Researcher: This site on bacterial DNA polymerase III subunit beta combines aromatic and methionine side chains with loop backbone and charged neighbours. How can a minibinder cover the greasy parts while satisfying the polar ones?

The target sequence is MIELIKGNLDKIAALCRRFGVGRLEVFGSAAHGSFDPIRSDVDFLVEFLPGQAMGPWLGNYFDFKAALEELLNRRVDLVMPRAMKNPYFIAEVNRSRTQVYAA

The starting binder is NRWRRELARLIRAALEDRMDEEEILAEAERVADEIEAEGEGEPEGAISARNFRSLGRAILQFREADPEELRENLAFLQ

Predicted starting complex, target first:
Amino acid sequence: MIELIKGNLDKIAALCRRFGVGRLEVFGSAAHGSFDPIRSDVDFLVEFLPGQAMGPWLGNYFDFKAALEELLNRRVDLVMPRAMKNPYFIAEVNRSRTQVYAA
Amino acid sequence: NRWRRELARLIRAALEDRMDEEEILAEAERVADEIEAEGEGEPEGAISARNFRSLGRAILQFREADPEELRENLAFLQ
């Protein structure tokens, strides 16, 4: 996984605990090292802990996304593994998914 | 307010299968454009134009992964 993520693992873990994330994984270019430091989004798989409410406006989801974007100074995409349906996308994600945080 | 009603409408449409995925994504983008065009800062709560632009995808993910969360959000908004 890219140095941007490795260099921030403690801060990412603190955000995961704060927002009730049970598991966070990176996939795509940020996991493989083909990452464009100017243009690439960082792609995460996110699993929230059982019982973690999103609250009004799905606020917990968006506040976590925004906190990661501020920390990493770039756009972040969050994908929930249970929402993936396309088997080719699932296969591609599984080739690169790398654990960043586990509660 | 208006953005609360728009969010509730999108969540309801997703839960009741009244709009397909393409329609939900397009509608979320349209509302986000309206928020930006009005020149206001953050709408109500944690939802901004940028967040509303991403909302369609978030709704679709929660519909598949945790639809009870969407039902709780809909109840809060009403």

Modeller: Every structure and effect on binding here is a computed estimate, and none is measured. Each trial is compared with the parent sequence, the best design up to that point.

Researcher: What do Leu7Tyr in the binder's first helix and Leu55Ile in its third do?

Modeller: Together they are expected to enhance affinity, and both enter the parent sequence. Position 7 still lies against target Trp57, and position 55 against target Phe62, while binder Asn73 and Phe76 pick up contacts with the target's Pro56 and Trp57, respectively. An aromatic ring and a branched side chain may fit these rings more snugly, though neither substitution can be credited alone.

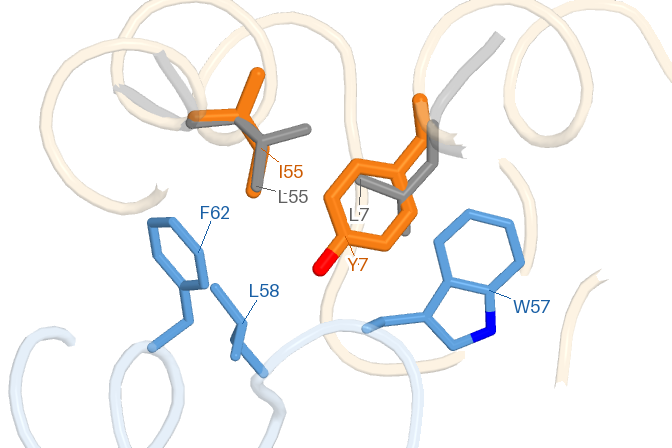
Leu7Tyr and Leu55Ile near target Trp57, Leu58 and Phe62, with old side chains gray, new ones orange and target residues blue. Only one of the repeated predictions is pictured each time, with dashes for its possible hydrogen bonds; the text follows the consensus of the predictions, so the two can differ.

Researcher: What about Ala65Pro in the third helix with Glu69Met in the fourth?

Modeller: They are expected to reduce affinity greatly and are dropped. Both positions keep their packing, but Pro65 loses alanine's backbone hydrogen bond to target Arg82, and Met69 loses glutamate's bond to the backbone of target Met54. Proline has no amide hydrogen and methionine is a poor hydrogen bonder, so either could be responsible.

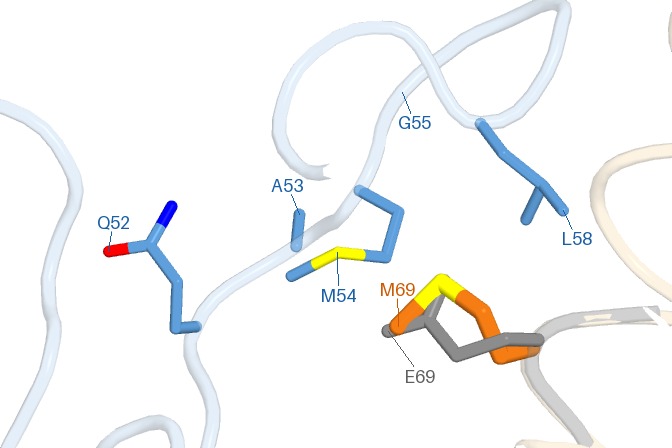
Glu69Met beside target Ala53, Met54 and Gly55.

Researcher: And Phe62Leu with Glu64Tyr, both in the third helix?

Modeller: This pair is expected to reduce affinity, so the parent sequence stays. Binder Phe62 fits among target Met54, Leu58, Tyr61 and Met80, whereas leucine reaches only Leu58 and Met80. Tyr64 keeps the packing on target Ala83 and Lys85 but cannot form the salt bridge to that lysine, and binder Glu21 loses its bridge too. Poorer filling and lost charge pairing may both contribute.

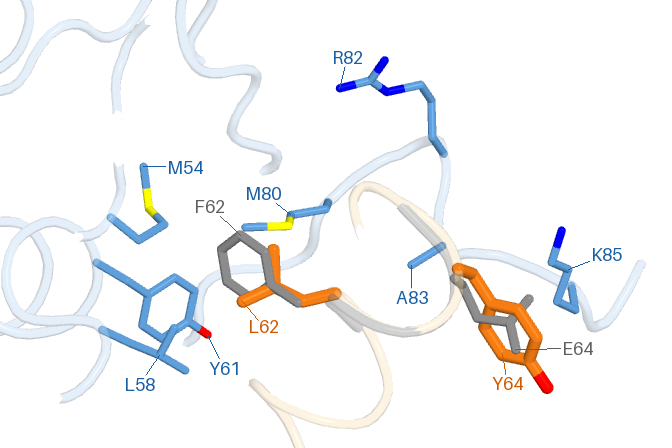
Phe62Leu and Glu64Tyr with target Met54, Leu58, Tyr61, Met80 and Lys85.

Researcher: How does Asn73Gln in the fourth helix fare?

Modeller: It is expected to enhance affinity and is carried forward. Both amides hydrogen-bond to the backbone of target Gly55, Trp57 and Leu58. Glutamine's extra methylene may allow a more comfortable geometry, but the contacts don't explain the gain: several, including the one with target Pro56, disappear.

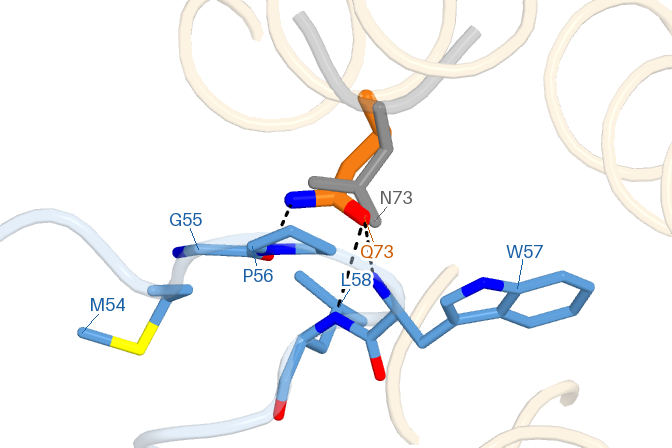
Asn73Gln at the target loop from Met54 to Leu58.

Researcher: What follows from Tyr7Leu with Ala58Glu in the third helix?

Modeller: Affinity is expected to fall, and neither is kept. Leu7 still touches target Trp57, and Glu58 adds a hydrogen bond to target Tyr61. However, position 58 sits against the target's Tyr61 and Phe62 rings, where shielding a carboxylate from water could cost more than that bond repays. Losing the binder's tyrosine may also matter.

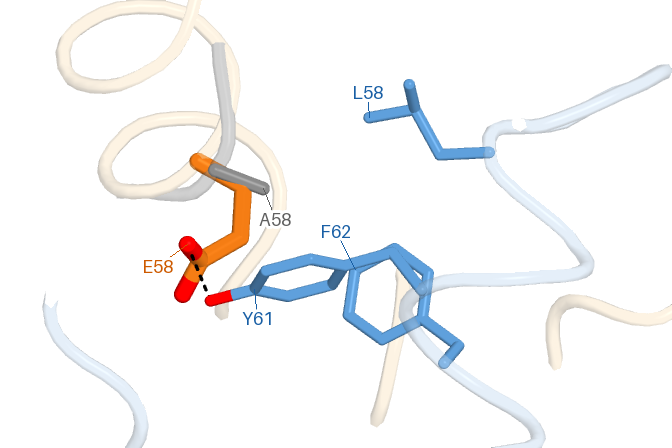
Ala58Glu beside target Leu58, Tyr61 and Phe62.

Researcher: What about Ser54Glu and Glu64Asp, along the third helix?

Modeller: These are expected to enhance affinity, and both join the parent sequence. Glu54 retains serine's contact with target Phe62 and adds salt bridges to target Lys65 and Arg75. The shorter Asp64 still pairs with target Lys85. Elsewhere, binder Phe52 meets target Trp57, and binder Ala65 regains its backbone bond to target Arg82. The new charge pairing is a plausible cause, though it isn't isolated.

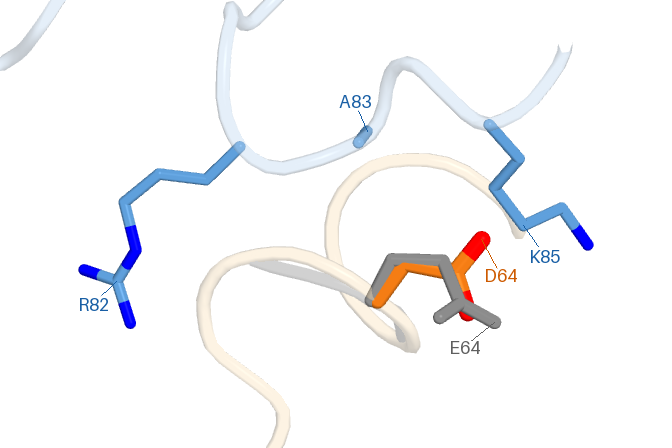
Glu64Asp near target Arg82, Ala83 and Lys85.

Researcher: Suppose the substitutions are Tyr7Lys and Gln73Ser.

Modeller: They are expected to reduce affinity sharply and are discarded. Lys7 still touches target Trp57, but without a ring. Ser73 bonds only to the backbone of target Gly55, giving up the bonds to Trp57 and Leu58 and the packing on Leu58. Serine is probably too short to span this loop, though the lysine may share the blame.

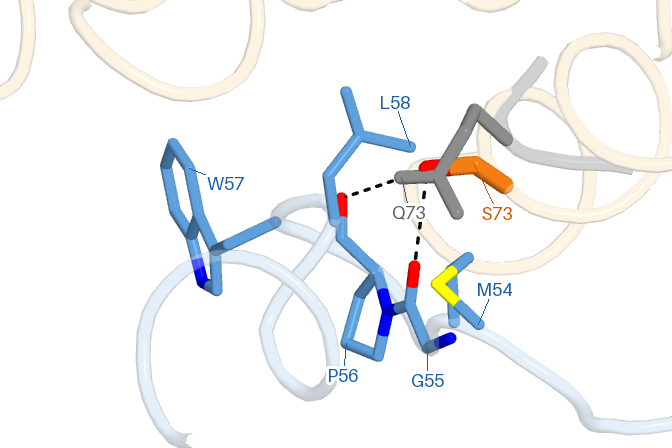
Gln73Ser beside target Gly55, Trp57 and Leu58.

Researcher: And Arg4Glu in the first helix with Ile59Lys in the third?

Modeller: A large reduction in affinity is expected, leaving the parent sequence unchanged. Beforehand, Arg4 rests on target Trp57 and Ile59 only grazes target Leu58. Afterwards the binder cannot be placed reliably, so there are no new contacts to interpret. Glutamate may suit the tryptophan poorly, or lysine may disturb the binder's own packing.

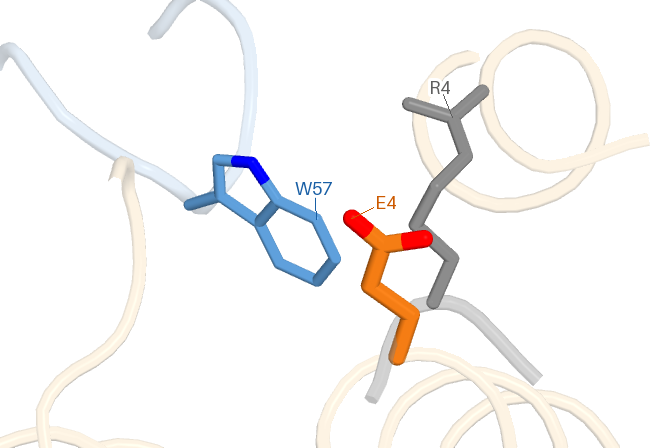
Arg4Glu with target Trp57.

Researcher: What does Glu69Gln do alone?

Modeller: It is expected to leave affinity about the same and isn't adopted. Glutamine keeps the packing and backbone hydrogen bond at target Met54 and adds a bond to the backbone of target Gln52. The negative charge therefore seems dispensable here when a polar group remains.

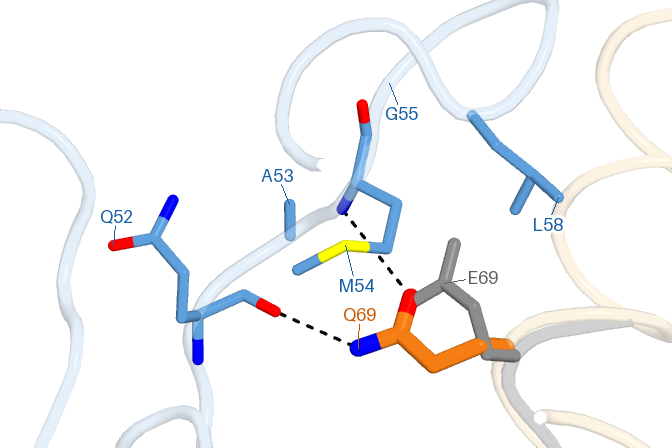
Glu69Gln near target Gln52 and Met54.

Researcher: And Glu69Gln with Glu21Asp in the second helix?

Modeller: No appreciable change in affinity is expected, so neither is retained. Gln69 makes the same contacts as before, and Asp21 preserves the salt bridge to target Lys85. Either acid appears able to reach that flexible lysine.

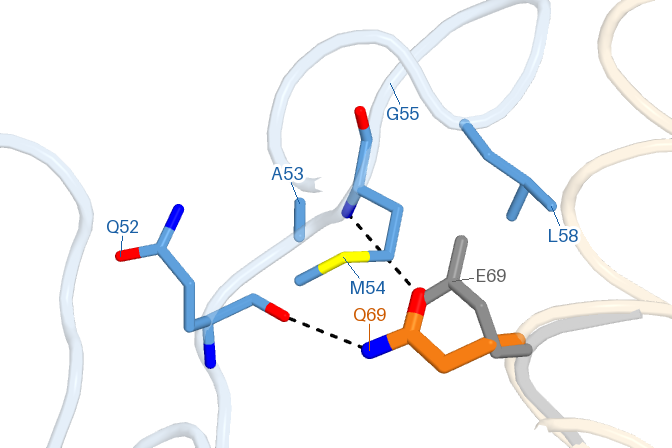
Glu69Gln, from the trial with Glu21Asp, beside target Gln52 and Met54.

Researcher: What about Glu69Gln with Phe52Met in the third helix?

Modeller: Affinity is expected to hold roughly steady, and the parent sequence stands. Gln69 again bonds to the target loop, while Met52 only brushes target Trp57, which phenylalanine lies against. That ring contact seems to contribute little.

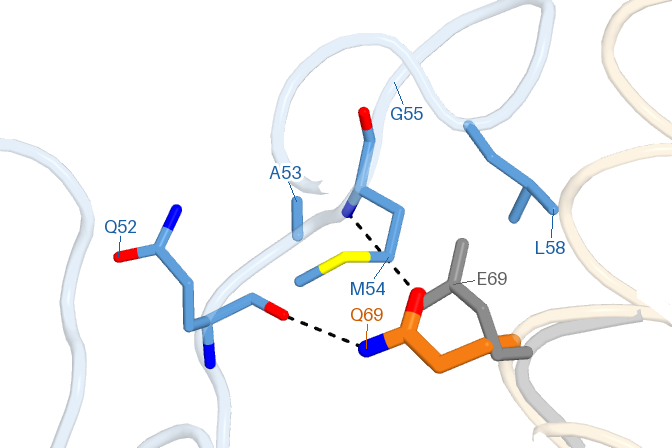
Glu69Gln, from the trial with Phe52Met, beside target Gln52 and Met54.

Researcher: How do Trp3His in the first helix and Arg50Tyr in the third fare?

Modeller: They are expected to reduce affinity substantially and are set aside. His3 makes firmer contact with target Trp57 than tryptophan does, but Tyr50 finds no stable partner. Arg50 pairs with target Glu69 despite lying near the target's positive Lys65 and Arg75. That bridge goes, as does the one from binder Glu54 to Lys65, suggesting that these charges work as a network. An effect of histidine can't be excluded.

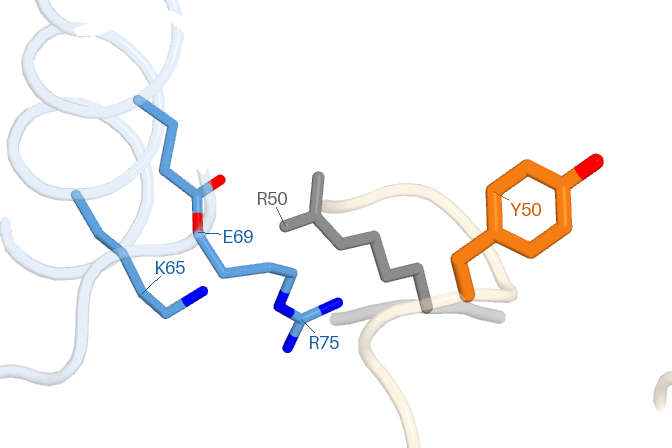
Arg50Tyr near target Lys65, Glu69 and Arg75.

Researcher: What comes of Gln61Leu and Ala65Leu in the third helix?

Modeller: Expected affinity drops steeply, and neither is kept. Binder Gln61 hydrogen-bonds to target Tyr61 and the backbone of target Leu78 and Met80, and packs against Val79, Met80 and Ala83. Leucine retains only the Met80 packing. Leu65 still touches target Met80 and Arg82 but loses the backbone bond to Arg82. Nonpolar replacements probably leave the target's polar groups covered without partners.

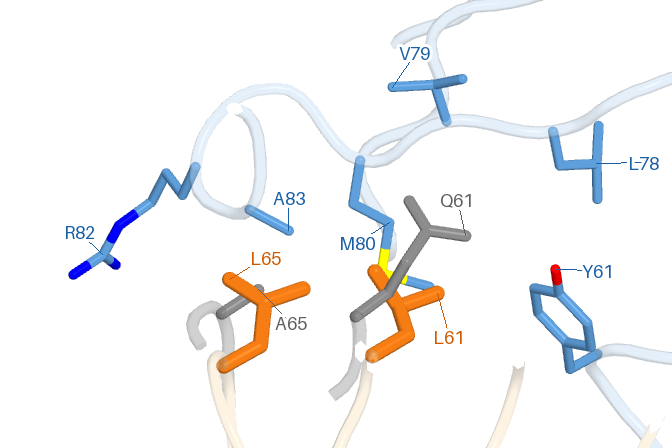
Gln61Leu and Ala65Leu with target Tyr61, Leu78, Met80 and Arg82.

Researcher: And Arg4Met with Gly45Ile, in the loop before the third helix?

Modeller: They are expected to have little effect on affinity and aren't carried forward. Methionine covers target Trp57 as arginine does, suggesting that a long side chain can serve without a positive charge. Gly45 hardly reaches Trp57, and Ile45 has no lasting target contact.

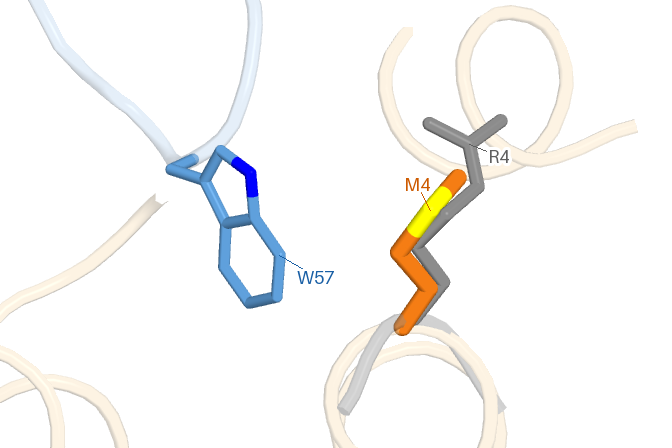
Arg4Met beside target Trp57.

Researcher: What about Ile47Tyr in that loop with Phe62Ile?

Modeller: The pair is expected to reduce affinity greatly, so the parent sequence remains. Tyr47 keeps isoleucine's contact with target Trp57, but Ile62 touches only target Leu58, losing Met54, Tyr61 and Met80. As with leucine, a smaller aliphatic side chain seems to underfill this pocket, although both trials include another substitution.

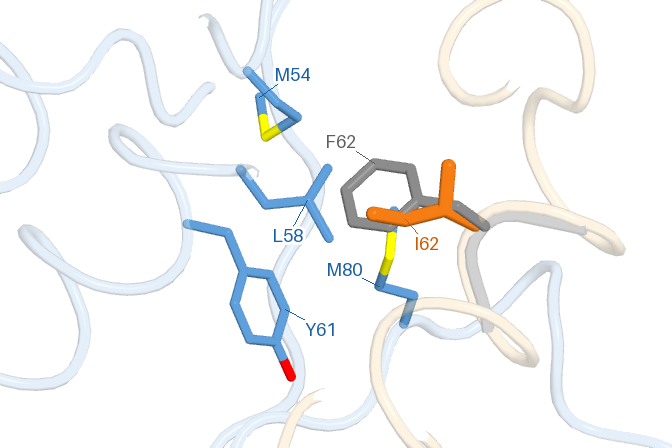
Phe62Ile among target Met54, Leu58, Tyr61 and Met80.

Researcher: How about Arg4Gly with Glu54Lys?

Modeller: A marked loss of affinity is expected, and both are dropped. Glycine scarcely touches target Trp57 and tends to destabilize helices. Lys54 still contacts target Phe62, but trades the salt bridges to target Lys65 and Arg75 for a like charge beside Arg75. Binder Arg50 also loses its bridge to target Glu69. Repulsion and lost packing could both count.

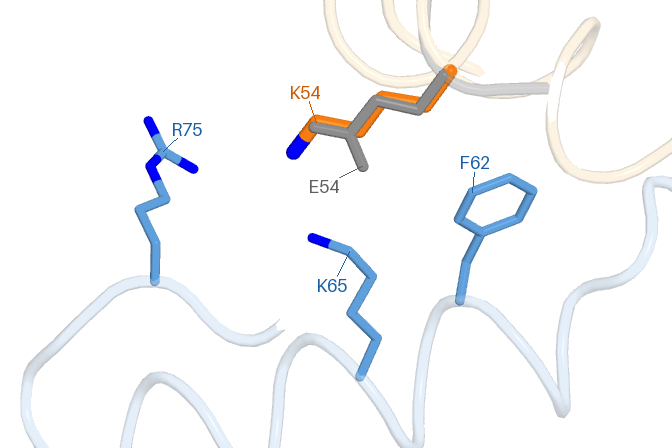
Glu54Lys near target Phe62, Lys65 and Arg75.

Researcher: And Arg4Lys with Phe76Met in the fourth helix?

Modeller: These are expected to leave affinity essentially unchanged and aren't adopted. Lysine offers target Trp57 another long side chain. Met76 keeps phenylalanine's contact with target Pro56 and also touches Gly55, so a ring seems unnecessary there.

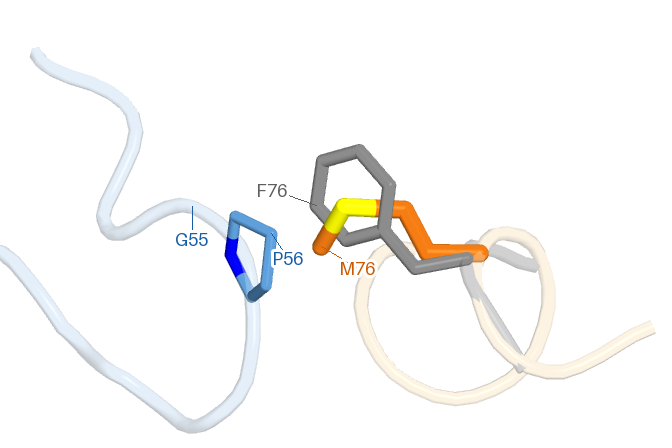
Phe76Met beside target Gly55 and Pro56.

Researcher: Which design is best overall?

Modeller: The one carrying Leu7Tyr, Ser54Glu, Leu55Ile, Glu64Asp and Asn73Gln. It is expected to have much higher affinity than the starting binder, and its interface is predicted with confidence.

Its sequence is NRWRREYARLIRAALEDRMDEEEILAEAERVADEIEAEGEGEPEGAISARNFREIGRAILQFRDADPEELREQLAFLQ

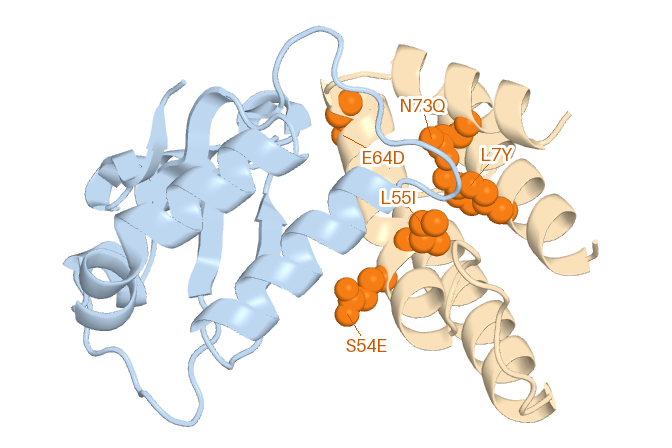
The final complex, with the target pale blue, the binder pale orange and side chains that differ from the start shown as orange spheres.

Researcher: What does this target want from a binder?

Modeller: Most substitutions come in pairs, so single-position preferences are largely inferences. The predictions favor nonpolar cover for target Trp57 and Phe62, supplied by binder Tyr7, Ile47, Ile55 and a long side chain such as arginine, lysine or methionine at position 4. Binder Phe62 fills the pocket of target Met54, Leu58, Tyr61 and Met80, with a small Ala58 nearby.

They also favor polar groups that reach the target's backbone: glutamine at binder positions 61 and 73, and glutamate or glutamine at 69. Around these, binder Glu54 complements target Lys65 and Arg75, binder Arg50 pairs with target Glu69, and acids at 21 and 64 meet target Lys85.

The predictions argue against shrinking binder Phe62, putting serine at 73, making 61 or 69 nonpolar, and placing proline or leucine at 65. They likewise disfavor glycine or glutamate at 4, charge at 58 or 59, losing Arg50, and a positive charge at 54.